**Charged and aromatic contacts on a basic, mixed-polarity face of a YcfA family protein**

The difficulty of this site is that no single kind of chemistry can cover it. Lysines, an arginine and histidines lie close to a strand that offers both greasy side chains and polar backbone, and beside them runs a helix with an aromatic residue, neutral polar residues and an acid. A binder must supply negative charge, hydrogen bonds and nonpolar surface, each in its proper place. The target is a YcfA family protein from Dyadobacter, and the binder is a minibinder of 90 residues. All structures and binding effects described here were computed, not measured, and would need laboratory confirmation.

Target sequence: MTQIKKLLAWFHSKPKDLVWRELILILKFYGYEELPPGKTGGSRIKFADHEKRIISLHKPHPTPIVKSYVIDQIITTLKENGKIKND

Starting design: PSEDEDMEEYIMDMVMDLAENGYKEDLKKMAREVLAVGGGDEKVAVLQKYKAQNAESSEFKQLTNMMMSAAMNKPALLRRIMKRVLKELQ

The two are predicted to dock like this:
Amino acid sequence: MTQIKKLLAWFHSKPKDLVWRELILILKFYGYEELPPGKTGGSRIKFADHEKRIISLHKPHPTPIVKSYVIDQIITTLKENGKIKND
Amino acid sequence: PSEDEDMEEYIMDMVMDLAENGYKEDLKKMAREVLAVGGGDEKVAVLQKYKAQNAESSEFKQLTNMMMSAAMNKPALLRRIMKRVLKELQ
Repeated sequence: MTQIKKLLAWFHSKPKDLVWRELILILKFYGYEELPPGKTGGSRIKFADHEKRIISLHKPHPTPIVKSYVIDQIITTLKENGKIKND
Repeated sequence: PSEDEDMEEYIMDMVMDLAENGYKEDLKKMAREVLAVGGGDEKVAVLQKYKAQNAESSEFKQLTNMMMSAAMNKPALLRRIMKRVLKELQ
């Protein structure tokens, strides 16, 4: 199993210790690129796929650990945007 | 802070950003309608309606998806959030 495939399988298990850097790699695999900071500023980071669909996230603070409700929301969005199959 | 408090602040930050970007009236109407119905399934139906009406906004869709999950799994949290939306967006 390739390194990225192992990361994706782990992501779908809804891990309690997924960190921001790992989430960035996952989003990049699904075709999302980080956008430059906009007017909104602050800790909010926006990612866009090639169809200009946005995922808007807050960078975790104070630890880099991504909360489970954020993981759930990202999985929902990826399903809606056809990046992963609906079960 | 608890996970519920953290999630509430995460959601409210999205609400305030969307309100500043032209969605204030729909957010207020949505909050009133969600509070007006009692069941989780009925709250999800309201949220789906507003999600569809604002489908051009990826962020509005993200917000409503989080709220729908809360309607099913954290109803007290969603109720508190909706009341706060109406208070903050007066």

On the target, K46 and R53 to L57 are strand residues, R44, H58, H61 and K67 lie in loops, and Y69 to E80 are helical. The starting binder met this surface mainly with its helices 1 and 4. In helix 1, E3, D6, M7 and Y10 packed against target Y69, and D13 paired with target R44 and hydrogen-bonded to H58. In helix 4, S58, E59, Q62, N65 and M66 ran from the strand to the target helix, while K51 in helix 3 formed a salt bridge with E80.

The first variant, D13L/N65Y, is predicted to be deleterious, so the starting design was kept. L13 still packed on target H58 but lost the salt bridge to R44 and the hydrogen bond to H58. Y65 kept the hydrogen bond to E80 and added packing on T77 and E80. The lost charge at position 13 probably outweighed that extra contact, though the pair was not separated.

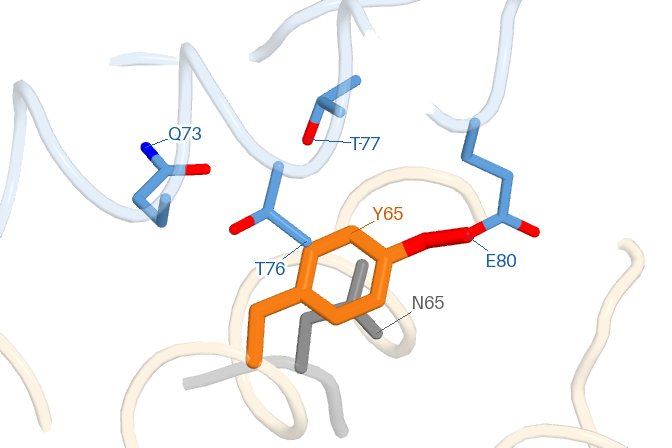
Close-up of N65Y with target residues Q73, T76, T77 and E80; the old side chain is gray, the new one orange and the target blue. Only one of the repeated predictions is pictured each time, with dashes for its possible hydrogen bonds; the discussion ignores those that don't recur across predictions.

Y10T/E59W was made next, again from the starting design, and its predicted binding is far weaker; it was not carried forward. Y10 had packed on target H58, Y69 and V70, and E59 had paired with K46 while packing on I54. The model found no reliable placement for either new side chain. Tryptophan has no charge to offer K46, which may be part of the reason.

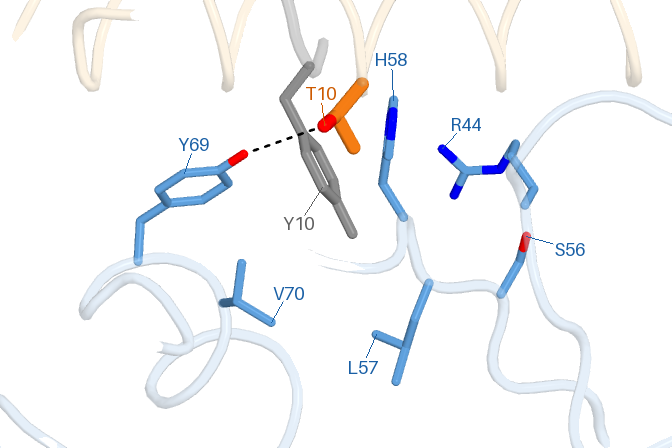
Close-up of Y10T with target residues R44, S56, L57, H58, Y69 and V70.

For S58K/Q62M the modelled interaction gets much weaker, and the starting design remained the best so far. S58 had hydrogen-bonded to the backbone of target I54, and Q62 to the backbone of S56. Neither replacement was placed with confidence. A lysine at position 58 would bring positive charge close to target R53, a plausible source of repulsion.

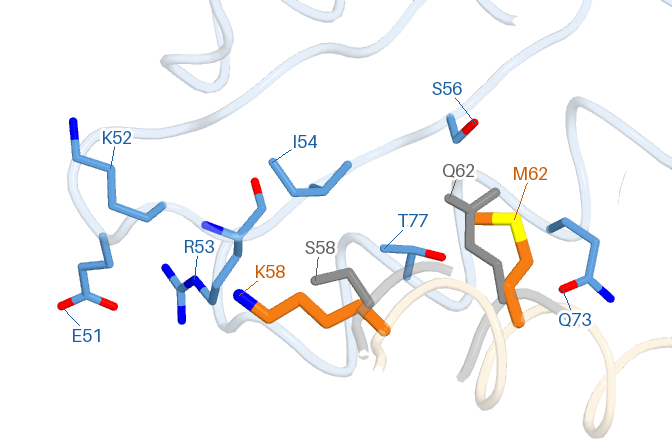
Close-up of S58K and Q62M with target residues E51, K52, R53, I54, S56, Q73 and T77.

E59F/Q62S is likewise predicted to be strongly deleterious, and it was set aside. The edits removed the partner of target K46 and the glutamine that packed on I55 and S56, and no dependable arrangement replaced them. Serine is much shorter than glutamine, so it may not reach the strand, but the joint test cannot say which replacement cost more.

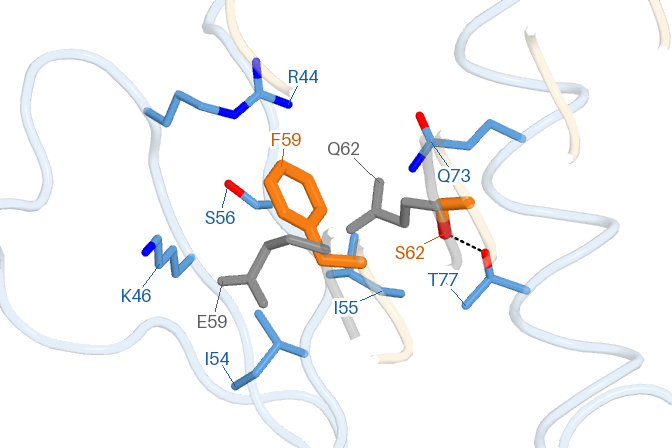
Close-up of E59F and Q62S with target residues R44, K46, I54, I55, S56, Q73 and T77.

In S58A/E59K, predicted binding is far weaker than in the starting design, which was retained. Alanine cannot make the side-chain hydrogen bond that S58 made to the backbone of target I54. K59 replaced an acid with a base opposite K46, where like charges would be expected to repel. The model gave no trustworthy contacts for either residue.

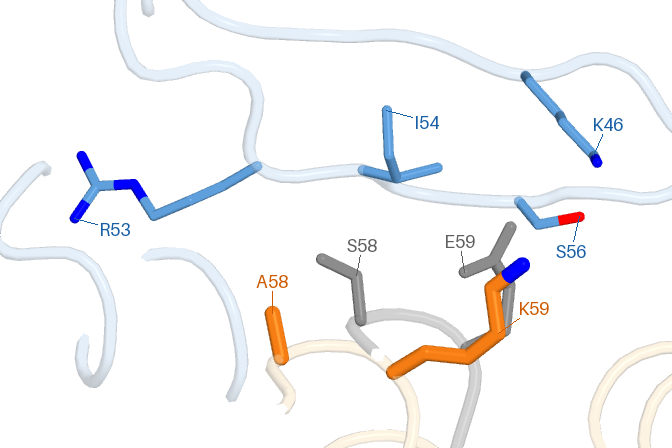
Close-up of S58A and E59K with target residues K46, R53, I54 and S56.

The variant D13W/Q62L is predicted to be strongly deleterious too, leaving the starting design in place. D13 had served target R44 and H58, and Q62 had bonded to the backbone of S56. The new side chains could not be positioned with confidence. Both replacements exchange a polar group for a largely nonpolar one, which probably leaves those polar partners unsatisfied.

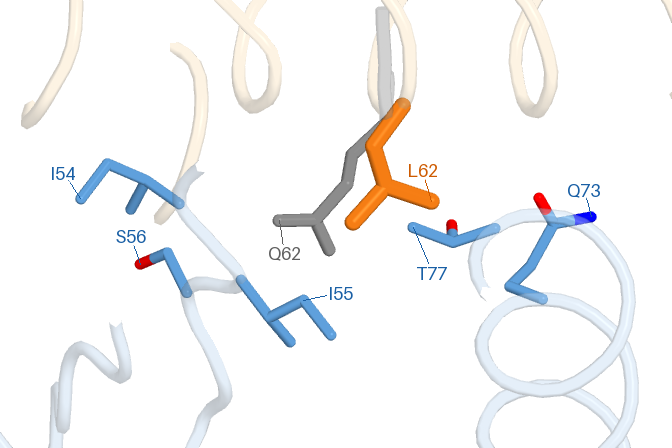
Close-up of Q62L with target residues I54, I55, S56, Q73 and T77.

D6E/S58D is predicted to be beneficial, and it became the best design so far. D6 had only packed on target Y69, whereas E6 formed a salt bridge with K67; the longer acid probably reaches that lysine better. D58 kept the hydrogen bond to the backbone of I54 and also packed on R53. Q62 lost its packing on S56, and the two replacements were not tested apart.

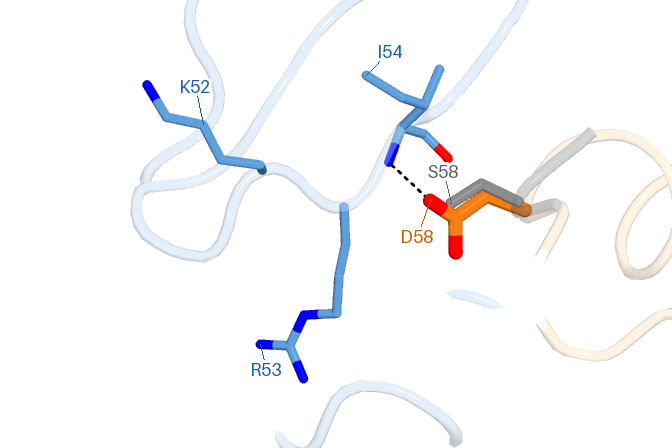
Close-up of S58D with target residues K52, R53 and I54.

From that design, E3N/D58S gives a much weaker modelled interaction, so E6 and D58 were both kept. N3 made only slight contact with target K67 and Y69, where E3 had packed on Y69. S58 retained its packing on I54 and its hydrogen bond to the backbone there, but no longer packed on R53. Asparagine also removes a negative charge near K67, a possible contributor, yet these modest changes do not fully explain so large a loss.

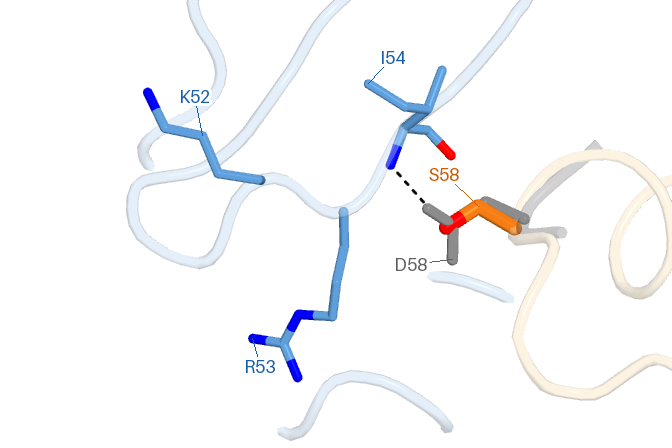
Close-up of D58S with target residues K52, R53 and I54.

Y10N/E59D is predicted to be essentially neutral, and the best design so far was left unchanged. N10 gave up the packing on target Y69 and V70 but hydrogen-bonded to H58 and Y69. D59 preserved the salt bridge to K46 and gained a hydrogen bond to S56, while losing the packing on I54. Binder D17 also paired with R44. Keeping the acid at position 59 may have helped to balance the losses.

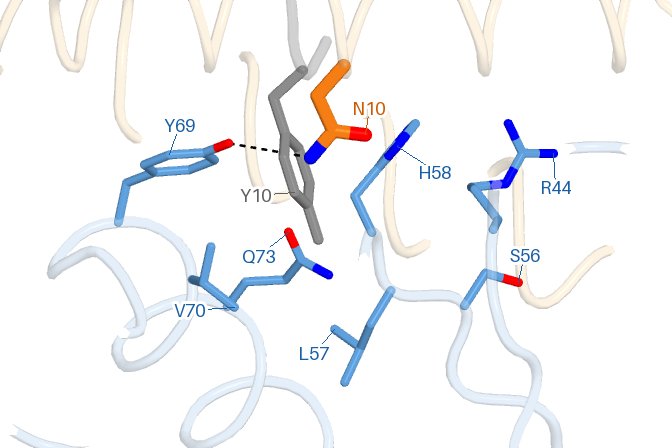
Close-up of Y10N with target residues R44, S56, L57, H58, Y69, V70 and Q73.

With D17Q/E59Q, predicted binding drops sharply, and the variant was not adopted. The whole binder shifted on the target. Q17 found new contacts with I54, I55, Q73 and T77 and with the backbone of S56, while Q59 moved to T77 and E80. In exchange, the salt bridge from E59 to K46 was lost, as were D58's packing on R53 and Q62's bond to the backbone of S56. Glutamine is neutral, so the two edits probably weakened the attraction to the basic residues.

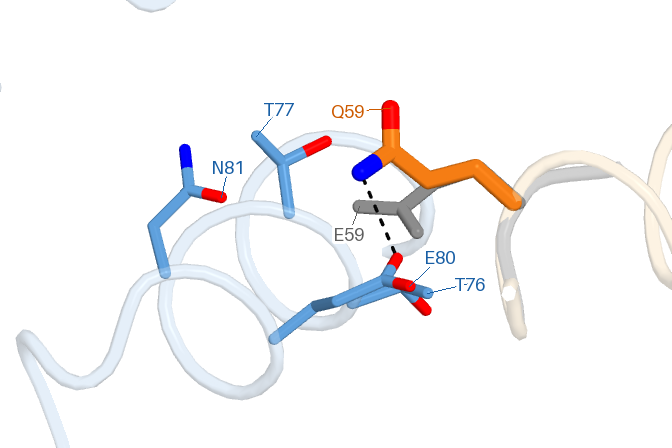
Close-up of E59Q, with the old binder laid onto the new pose, and target residues T76, T77, E80 and N81.

E3V/D17I is also predicted to be strongly deleterious, so the best design so far stood. V3 still packed on target Y69, and I17 packed on R44, but E59 lost its packing on I54. Contact alone was evidently not enough. Two acids had been removed from a binder facing a basic surface, which is the likelier cost, although their shares are unknown.

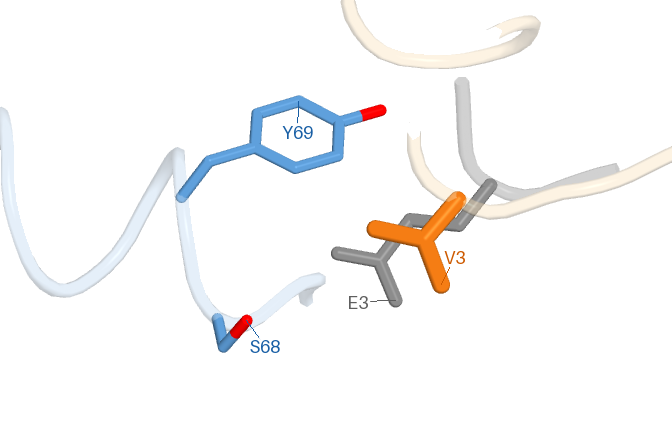
Close-up of E3V with target residues S68 and Y69.

The modelled interaction gets far weaker in E59I/Q62H, and neither replacement was carried forward. E59 had paired with target K46; Q62 had packed on I55 and Q73 and bonded to the backbone of S56. The model did not settle on a reliable arrangement for the new residues. Isoleucine could pack near I54 but cannot pair with K46, a probable weakness.

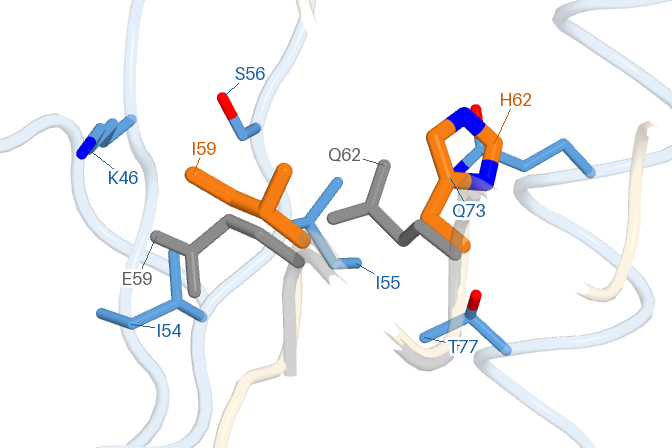
Close-up of E59I and Q62H, with the variant laid onto the earlier design's pose, and target residues K46, I54, I55, S56, Q73 and T77.

Y10F/D58S is predicted to be beneficial and became the new best design so far, which returned position 58 to its original serine. F10 packed on target R44, S56, L57 and H58, in place of Y10's contacts with H58, Y69 and V70. S58 kept every contact that D58 had made. M14 and D17 now packed on R44, and D17 also formed a salt bridge with it. The less polar ring probably suits this pocket, although the pair was tested together.

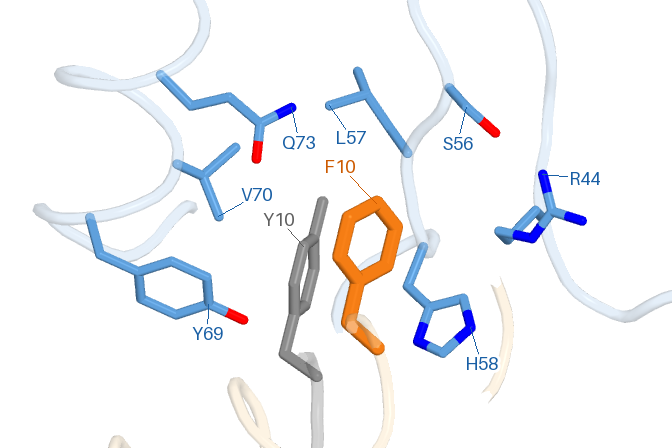
Close-up of Y10F with target residues R44, S56, L57, H58, Y69, V70 and Q73.

M12L/M66L, built on that design, is again predicted to be beneficial, and both leucines were carried forward. The contacts do not explain why. Residue 12 had no steady contact with the target before or after, and L66 touched Y69 and Q73 less than M66 had. Any benefit may lie within the binder itself, but that is only a guess.

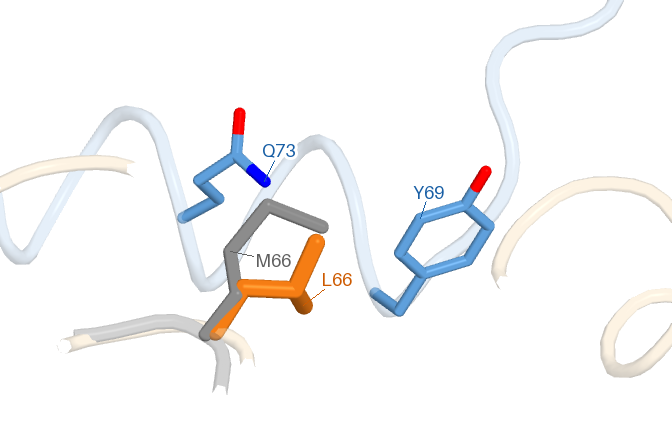
Close-up of M66L with target residues Y69 and Q73.

Predicted binding is far weaker for E3R/F10Y, and the best design so far was kept. E3 had packed on target K67 and Y69, and F10 on R44, S56, L57 and H58. Neither new side chain was placed with confidence. Arginine at position 3 would put positive charge beside K67, a likely penalty, while the tyrosine's share remains unknown.

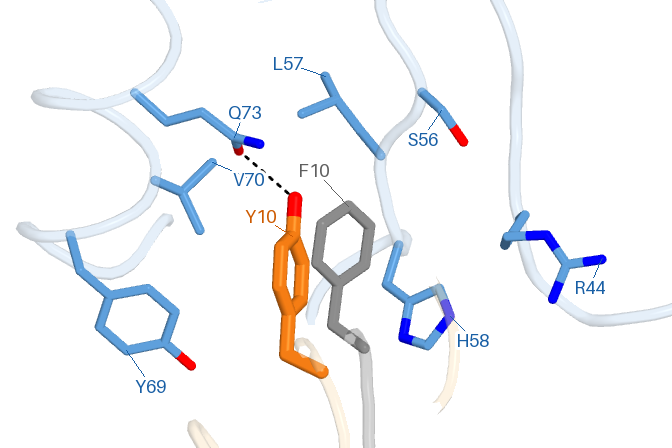
Close-up of F10Y with target residues R44, S56, L57, H58, Y69, V70 and Q73.

Q62L/N65D is predicted to be strongly deleterious as well, and it was dropped. Q62 had bonded to Q73 and to the backbone of S56, and N65 had packed on T76 and hydrogen-bonded to E80. The model offered no dependable alternative. Aspartate at position 65 would place an acid near the acidic E80, which probably works against binding.

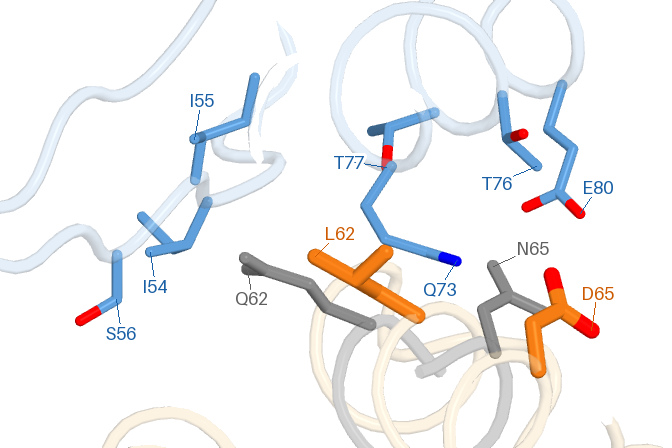
Close-up of Q62L and N65D with target residues I54, I55, S56, Q73, T76, T77 and E80.

F10Y/Q62S gives a much weaker modelled interaction, so F10 and Q62 both stayed. The edits touched the ring packed on target R44, S56, L57 and H58 and the glutamine bonded to Q73 and the backbone of S56. No reliable arrangement emerged. Tyrosine keeps the ring but adds a polar hydroxyl, which may fit less well here; the serine could equally be responsible.

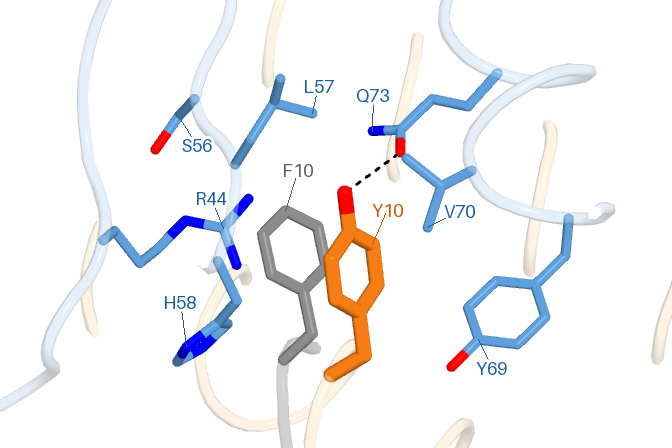
Close-up of F10Y with target residues R44, S56, L57, H58, Y69, V70 and Q73.

In D13L/N65D, predicted binding again falls far below that of the best design so far, which was retained. D13 had formed a salt bridge with target R44, a further hydrogen bond to it through its own backbone, and a hydrogen bond to H58. N65 had bonded to E80. Neither new residue was placed with confidence. Leucine cannot replace the charge facing R44, a probable part of the loss.

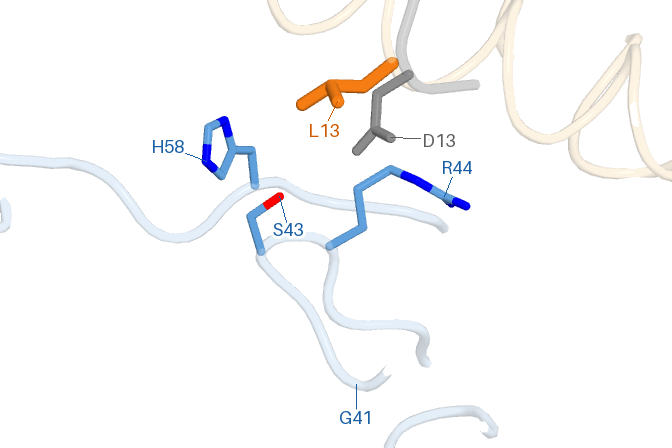
Close-up of D13L with target residues G41, S43, R44 and H58.

P1E/F10T is predicted to be deleterious, and the best design so far was left as it was. E1 hydrogen-bonded to target H58, and its backbone to K67, replacing P1's packing on H61. E6 also gained contacts with H58 and Y69. But T10 only grazed R44, H58 and Y69, D13 lost its bond to H58, and D17 its packing on R44. Threonine is probably too small to replace the phenylalanine ring.

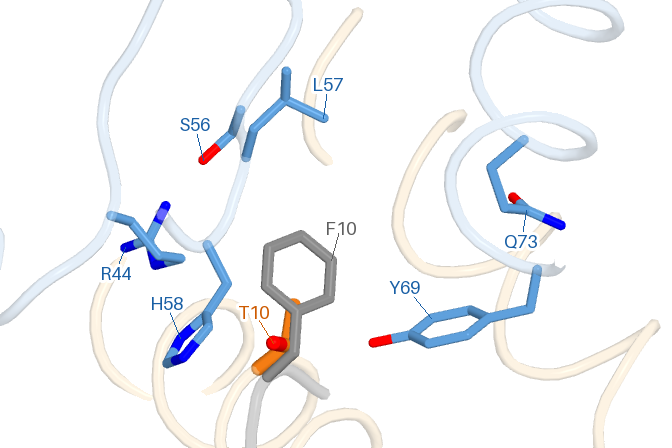
Close-up of F10T with target residues R44, S56, L57, H58, Y69 and Q73.

The overall best design therefore carried D6E/Y10F/M12L/M66L relative to the start, with serine at position 58. Its predicted binding is far stronger than that of the starting design, and its modelled interface is confident.

Final design: PSEDEEMEEFILDMVMDLAENGYKEDLKKMAREVLAVGGGDEKVAVLQKYKAQNAESSEFKQLTNLMMSAAMNKPALLRRIMKRVLKELQ

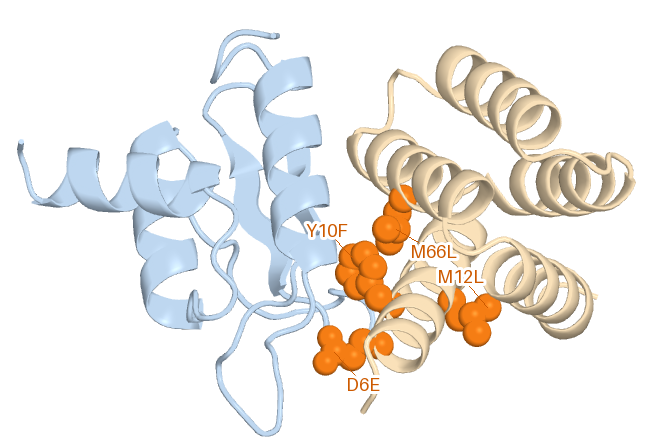
The whole final complex, with the target pale blue, the binder pale orange and the side chains that differ from the start shown as orange spheres.

Taken together, the predictions favor a binder whose acids face the target's basic residues. In helix 1, E6 pairs with K67, and D13 and D17 with R44; D17 also reaches K46. In helix 4, E59 pairs with K46 and R44. Every uncharged or basic replacement at position 59 came with a large predicted loss, whereas aspartate was tolerated. Replacements of E3, D13 and D17 all accompanied losses too. Since these edits were made in pairs, the pattern is suggestive, not proof for any one residue.

Between those charges, position 10 appears to want an aromatic, nonpolar side chain against R44, S56, L57 and H58. Phenylalanine is favored, although asparagine was neutral in an earlier design. Position 62 seems to need glutamine, which bonds to Q73 and the backbone of S56: leucine, methionine, serine and histidine all appeared in much weaker variants. N65, which bonds to E80, is best left alone, and an acid there looks risky. Position 58 accepted serine or aspartate, both able to bond to the backbone of I54. The leucines at positions 12 and 66 are favored as a pair, for reasons the contacts do not reveal. Above all, the predictions advise against giving up acids near the lysines and R44, adding positive charge there, or trading the strand's hydrogen-bonding partners for purely greasy contact.